Student: The target is tRNA-specific adenosine deaminase from Aquifex aeolicus: MGKEYFLKVALREAKRAFEKGEVPVGAIIVKEGEIISKAHNSVEELKDPTAHAEMLAIKEACRRLNTKYLEGCELYVTLEPCIMCSYALVLSRIEKVIFSALDKKHGGVVSVFNILDEPTLNHRVKWEYYPLEEASELLSEFFKKLRNNII

The starting binder is a nanobody: QLQLVESGGGLVQPGGSLRLSCEASGFTISDYSMAWYRQAPGKQRELVAFISDDGAIYYADSVKGRFTISRDNAKNTVYLQMNSLRPEDTAIYYCAKLGSDSPTRPSGYWGKGTPVTVSS

All structures and binding effects here, however plausible, are computed rather than measured.

The first round makes S100Y and R105Q in the binder's CDR3, numbering each chain sequentially. The starting design has no reliable pose, so neither residue has known contacts. Might this variant be expected to bind more poorly?

Tutor: Yes, poorer binding is expected. Its placement is also uncertain, so contacts cannot say why. The starting sequence remains the working design.

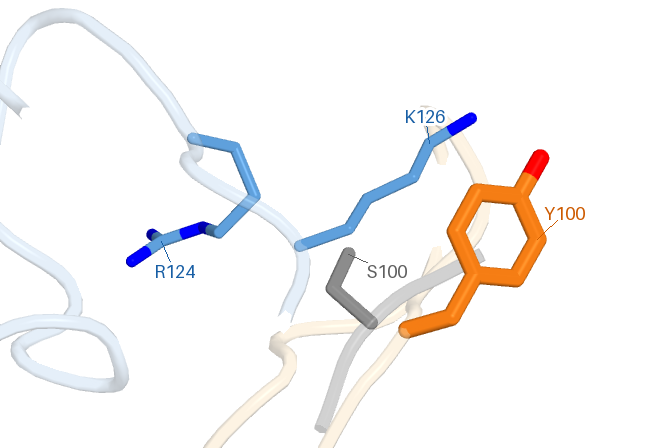
S100Y is shown with target R124 and K126, with the old side chain gray, the new one orange and target residues blue. The close-ups each come from a single predicted structure, whose polar contacts are dashed; the text counts only contacts that most of the models share.

Student: Next come I29V in CDR1 and P106N and S107R in CDR3, again without known contacts. Would they disrupt binding?

Tutor: Yes, predicted binding is weaker. There is still no trustworthy pose to explain it, and all three are dropped.

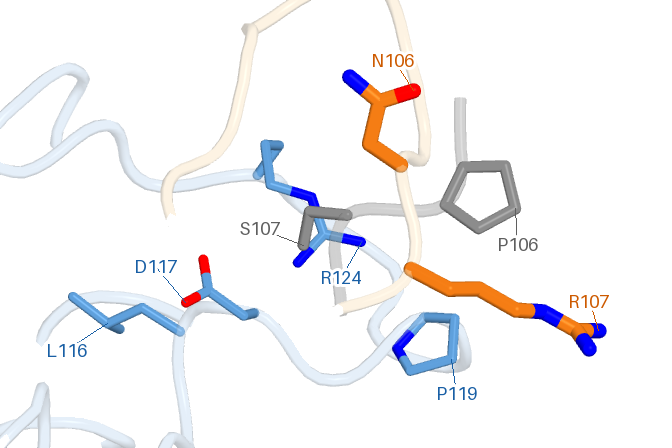
S107R and P106N are shown with target L116, D117, P119 and R124.

Student: Tell me if R105K alone, at that still unplaced CDR3 position, compromises binding.

Tutor: It doesn't; it strengthens predicted binding, and the nanobody now takes a definite pose. Lysine keeps the positive charge with a smaller end group, but makes no lasting target contact, so the gain is unexplained. R105K enters the working design.

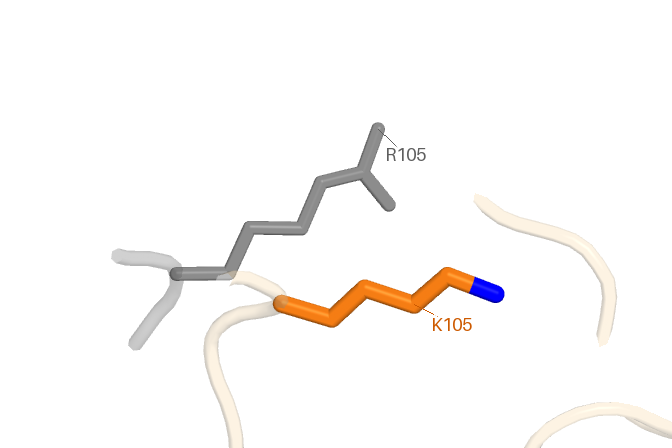
R105K is shown with the old binder laid onto the new pose and no target residue close enough to draw.

Student: Binder S33 in CDR1 rests against target W127, and binder S107 hydrogen-bonds to target D117. Is S33M with S107E an upgrade?

Tutor: No, a large predicted downgrade, with no dependable pose. Glutamate may be repelled by the acidic target D117, though the longer methionine could also contribute. Neither is kept.

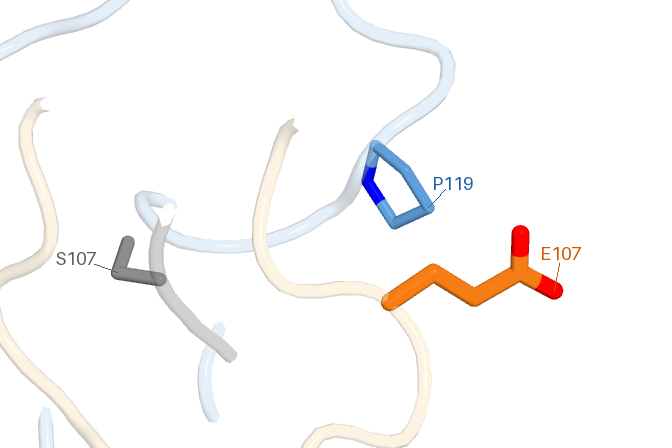
S107E is shown with target P119, the old binder laid onto the new pose.

Student: In CDR3, S102 grazes target K126, and P103 grazes target R124 and K126. Is S102Y with P103H an upgrade or a downgrade?

Tutor: A steep downgrade in the prediction, and the placement becomes uncertain. Two bulky rings may not fit here, or the loop may miss proline's rigidity. Both are discarded.

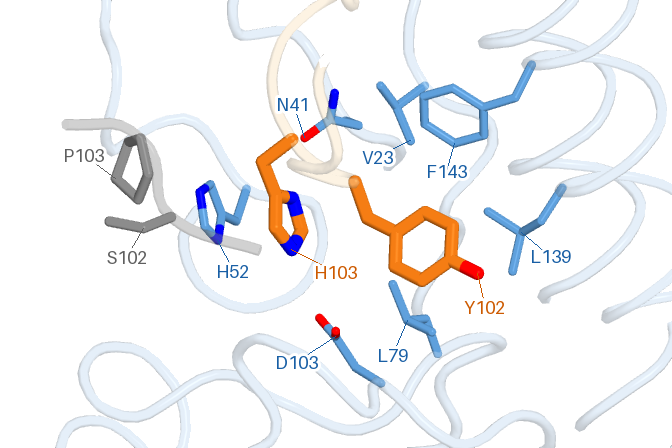
S102Y and P103H are shown with target V23, N41, H52, L79, D103, L139 and F143, the old binder laid onto the new pose.

Student: Binder P106 has no consistent target contact. Might P106G be expected to bind more poorly?

Tutor: No; binding should be similar. The glycine brushes target R124. Binder L47 gains packing and a backbone hydrogen bond with target S111, and binder D101 trades target K126 for K96. However, the salt bridge from binder D61 to target K104 goes, as does binder L98's contact with target D117. These shifts may cancel out, and proline stays.

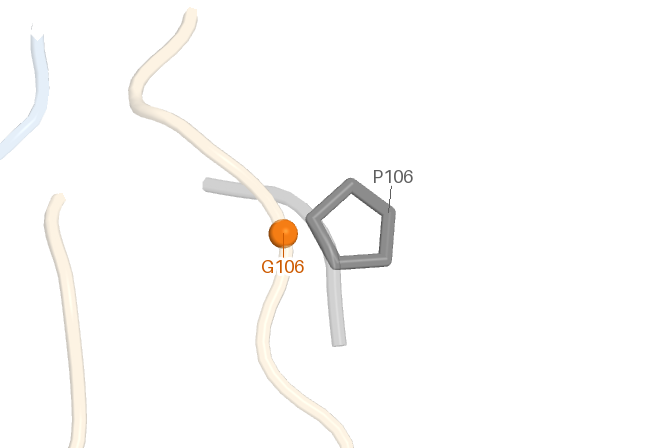
P106G is shown with no target residue close enough to draw.

Student: Binder S100 and S102 lightly touch target K126, and binder D101 has a backbone hydrogen bond to it. Would S100D, D101Q and S102D disrupt binding?

Tutor: Yes, modelled binding suffers. The glutamine hydrogen-bonds to target D117 and the backbone of L116 and V125, and lies against R124 through K126. But neither new aspartate holds a contact, binder L98 and G99 lose target D117, and binder D53 approaches the like-charged target E128. Those costs may outweigh the gains, and the set is dropped.

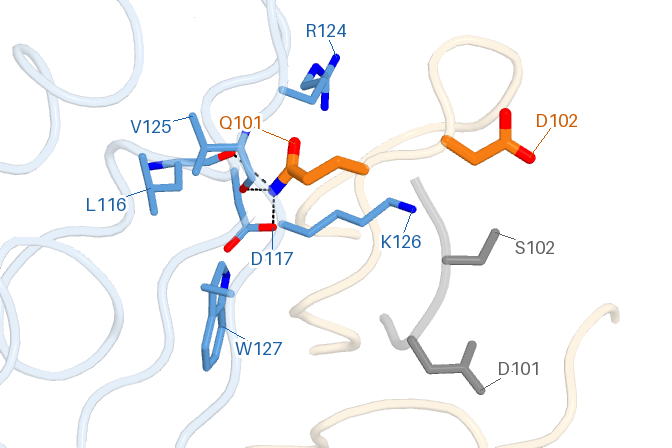
D101Q and S102D are shown with target L116, D117, R124, V125, K126 and W127, the old binder laid onto the new pose.

Student: D54 in CDR2 sits near target E128, negative beside negative. Tell me if D54Y compromises binding.

Tutor: No, predicted binding is intact, though no better. Tyrosine lies against target E128 and hydrogen-bonds to the backbone of Y129 and Y130. Among other shifts, binder F50 loses target V110 and binder D101 loses target K126, perhaps offsetting the relief from repulsion. The mutation is not kept.

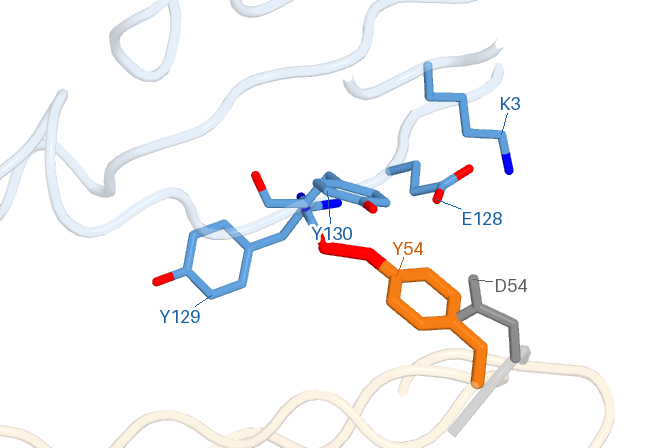
D54Y is shown with target K3, E128, Y129 and Y130.

Student: A56 in CDR2 just reaches target Y129. In CDR3, L98 sits against target D117 and W127, and G99 makes a backbone hydrogen bond to that D117. Are A56V, L98V and G99Y together an upgrade?

Tutor: No, a major predicted downgrade, without a reliable pose. Shortening the leucine and enlarging the glycine may spoil the fit around target D117, but no mutation is isolated. The working design stands.

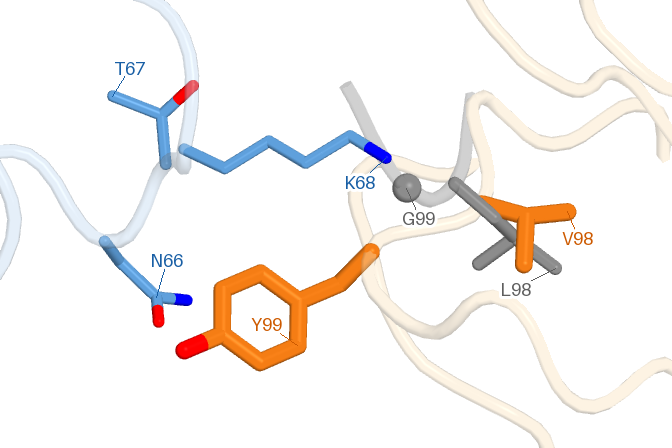
G99Y and L98V are shown with target N66, T67 and K68, the old binder laid onto the new pose.

Student: F50 in CDR2 presses against target V110 and Y129, while binder S107 bonds to target D117. Is F50V with S107Y an upgrade or a downgrade?

Tutor: A large downgrade is predicted, and the pose is no longer clear. Valine probably leaves a hydrophobic gap, while tyrosine may crowd a site suited to serine. Neither carries forward.

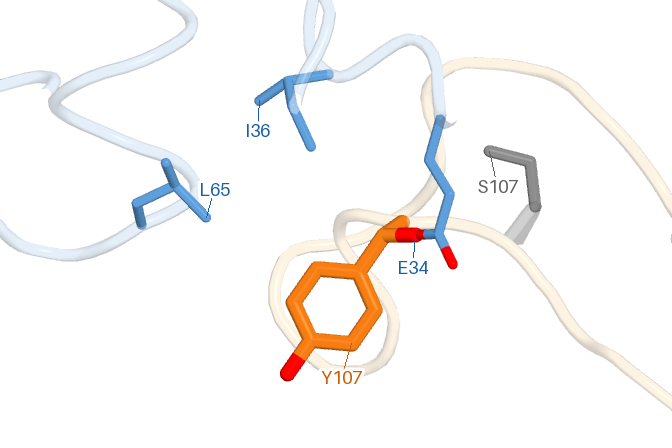
S107Y is shown with target E34, I36 and L65, the old binder laid onto the new pose.

Student: Binder S33 contacts target W127, and binder A56 skims target Y129. Might S33H with A56V be expected to bind more poorly?

Tutor: No; it should bind far better. Histidine both lies against target W127 and hydrogen-bonds to its backbone, while valine meets target Y129 and P131. Fuller coverage of this aromatic strand plausibly outweighs losing binder D101's bond to target K126. The credit cannot be divided, and both join the working design.

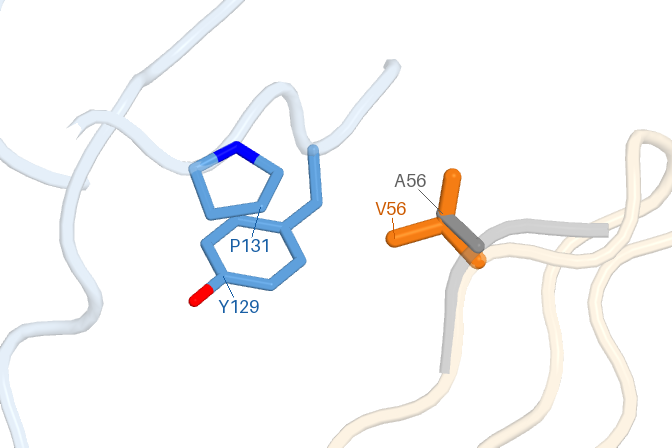
A56V is shown with target Y129 and P131.

Student: S30 in CDR1 has no regular partner, binder D54 still faces target E128, and binder V56 covers target Y129 and P131. Would S30R, D54N and V56P disrupt binding?

Tutor: No, they slightly enhance predicted binding. Asparagine touches and hydrogen-bonds to target E128, proline keeps valine's partners, and arginine finds none. Binder L47 also gains target S111, and binder F50 gains target L102. Replacing repulsion with a hydrogen bond is a plausible cause, though not isolated. All three are kept.

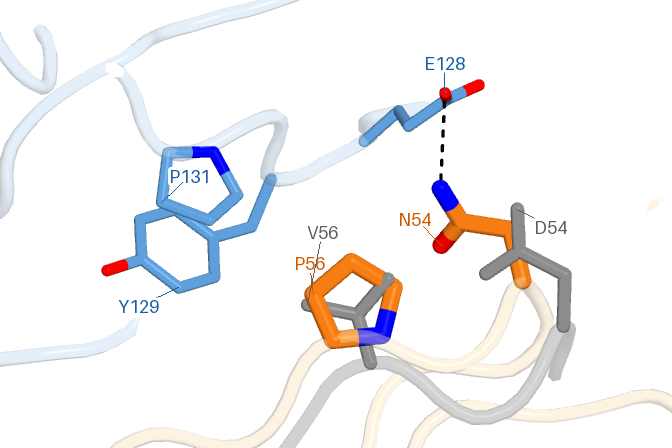
V56P and D54N are shown with target E128, Y129 and P131.

Student: In this working design, D101 again has its backbone bond to target K126, binder T104 has no stable contact, and binder S107 bonds to target D117. Tell me if D101S, T104R and S107G compromise binding.

Tutor: No, computed binding is about the same. The serine makes a backbone hydrogen bond to target K96 and touches E128, the arginine stays free, and the glycine only grazes target D117. Binder S100 gains a backbone bond with target W127, while packing at target S111, N114 and D117 is lost. It looks like an even trade, and none is adopted.

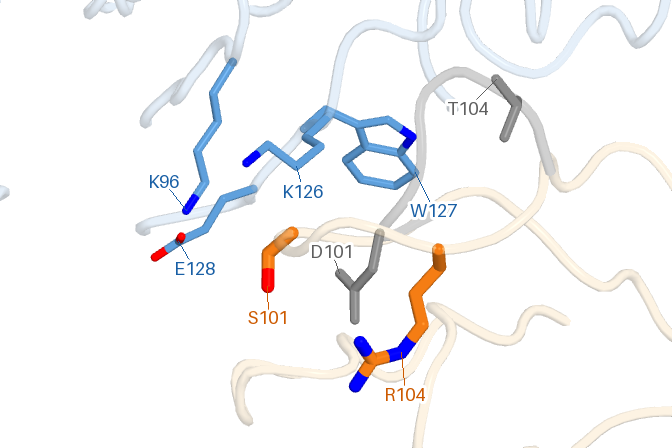
D101S and T104R are shown with target K96, K126, W127 and E128, the old binder laid onto the new pose.

Student: Binder N54, D101 and S107 hydrogen-bond to target E128, K126 and D117, respectively. Is N54G with D101S and S107G an upgrade?

Tutor: No, more of a predicted sidegrade. Binder G54 loses target E128, S101 keeps the backbone bond, and G107 only brushes target D117 and R124. A new backbone bond from binder G108 to target D117 may compensate. The working design is unchanged.

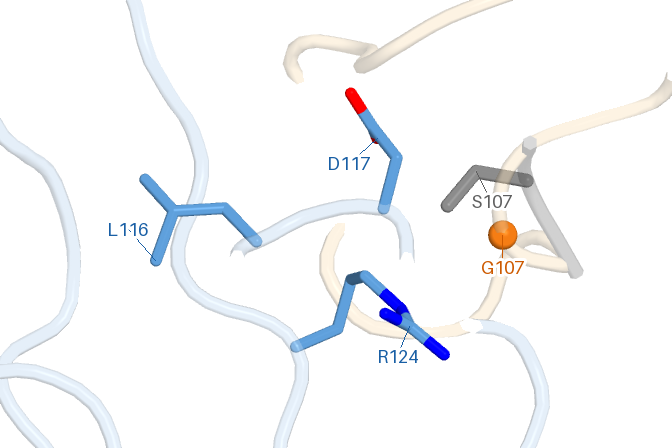
S107G is shown with target L116, D117 and R124.

Student: Binder P56 rests on target Y129 and P131, while binder T104 lacks a partner. Is P56V with T104R an upgrade or a downgrade?

Tutor: A severe predicted downgrade, with no settled pose. That is puzzling, since valine served at 56 earlier and T104R was tolerated in other company. The surrounding sequence may matter, but contacts offer no explanation. Both are dropped.

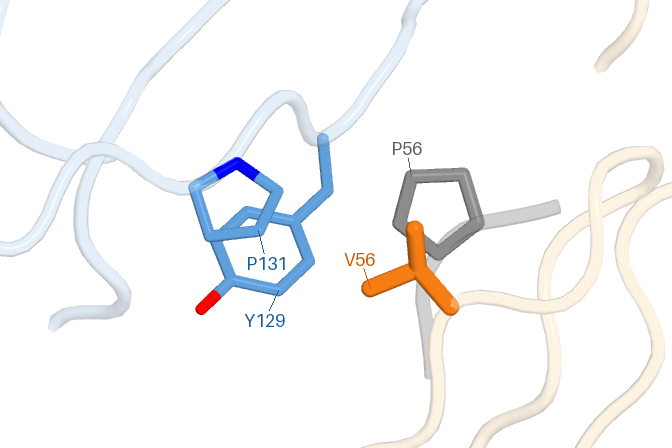
P56V is shown with target Y129 and P131.

Student: In CDR2, S52 grazes target Y129 and Y58 leans on target L102. Binder G99 has its backbone bond to target D117. Might S52A, Y58L and G99R be expected to weaken binding?

Tutor: Yes, much poorer binding is expected, and the placement is unreliable. Arginine may not fit where glycine does, and leucine may not replace the tyrosine ring's packing. None is retained.

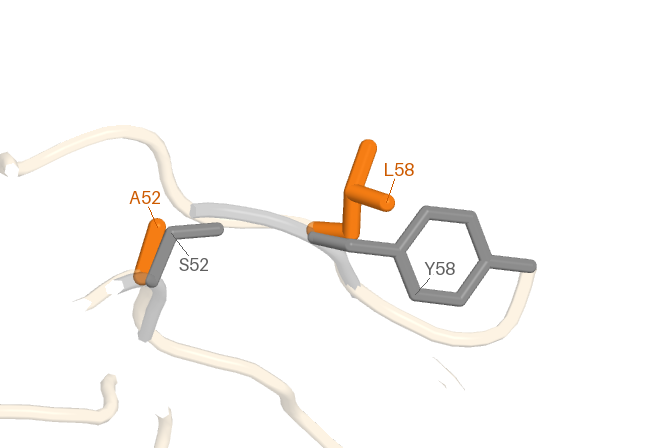
Y58L and S52A are shown with the old binder laid onto the new pose and no target residue close enough to draw.

Student: Would T104R alone disrupt binding, given that this CDR3 threonine makes no persistent contact?

Tutor: Yes, predicted binding is weakened. The arginine makes none either. Binder G108 gains a backbone bond to target D117, but binder L47, F50 and W110 lose their packing with target S111, W127 and N114, respectively. The harm seems indirect, perhaps through a change in loop shape. Threonine stays.

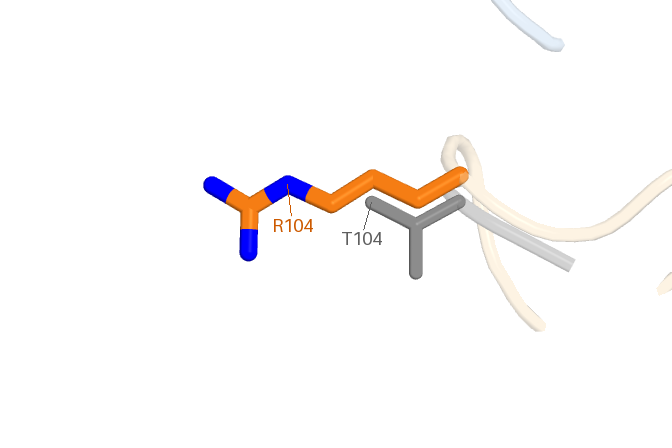
T104R is shown with no target residue close enough to draw.

Student: Binder G99 and S107 both bond to target D117, and binder S102 skims target R124 and K126. Tell me if G99K, S102Y and S107K compromise binding.

Tutor: Yes, modelled binding is badly compromised, and no clear pose remains. Lysines might seem good partners for an aspartate, but their bulk may crowd it, and target R124 and K126 could repel them. The tyrosine may contribute too. All are discarded.

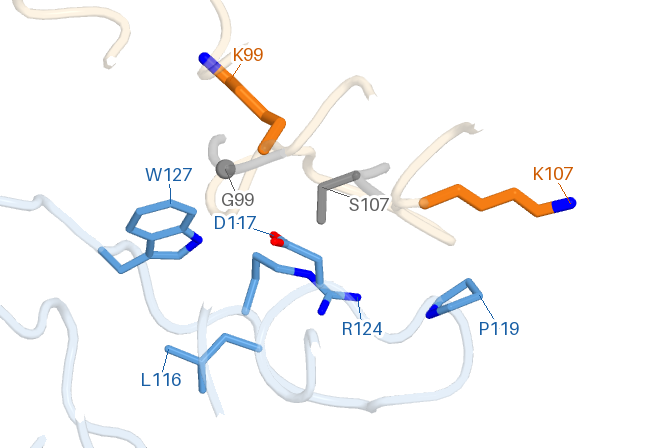
S107K and G99K are shown with target L116, D117, P119, R124 and W127.

Student: Binder P103 makes only glancing contact with target R124. Is P103T an upgrade?

Tutor: No, a sideways move in the prediction. Threonine touches target H123 and forms a backbone-to-backbone hydrogen bond with R124. Losing proline's rigidity may offset that gain, and proline stays.

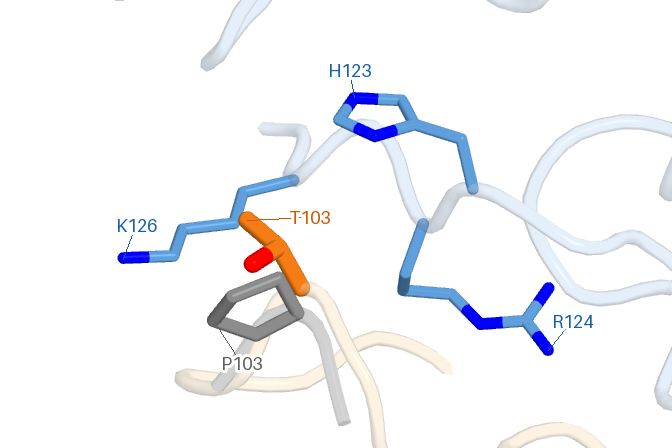
P103T is shown with target H123, R124 and K126.

Student: Which design comes out best overall?

Tutor: The working design carrying S30R, S33H, D54N, A56P and R105K. It has a confidently modelled interface and is predicted to bind far better than the start.

Its sequence is: QLQLVESGGGLVQPGGSLRLSCEASGFTIRDYHMAWYRQAPGKQRELVAFISDNGPIYYADSVKGRFTISRDNAKNTVYLQMNSLRPEDTAIYYCAKLGSDSPTKPSGYWGKGTPVTVSS

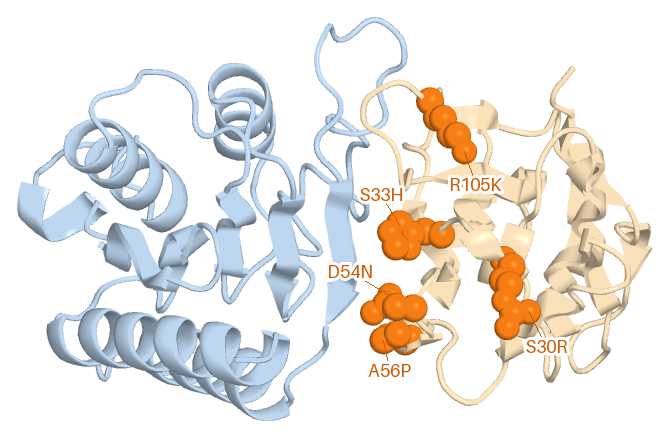
The whole final complex is shown with the target pale blue, the binder pale orange and side chains that differ from the start as orange spheres.

Student: What does this target want from a binder?

Tutor: The predictions favor covering the target's W127 to P131 stretch with rings and compact hydrophobic groups. That means histidine at binder 33, which also bonds to the target backbone, phenylalanine at 50, leucine at 98, and proline or, depending on context, valine at 56. Neutral asparagine at 54 suits target E128, although its hydrogen bond appears dispensable.

Around that patch, binder Y58 covers target L102. The framework contributes too: its Y37, L47 and W110 meet the target loop carrying V110, S111 and N114, and its acidic D61 pairs with target K104.

At target D117, the predictions favor small binder residues: glycine at 99 and serine at 107, where glycine is also tolerated. They disfavor large side chains at either position, tyrosine at 102, and loss of the rings at 50 and 58, though each of those mutations came with others. Arginine at binder 104 is also best avoided, since alone it weakens predicted binding without any lasting contact of its own.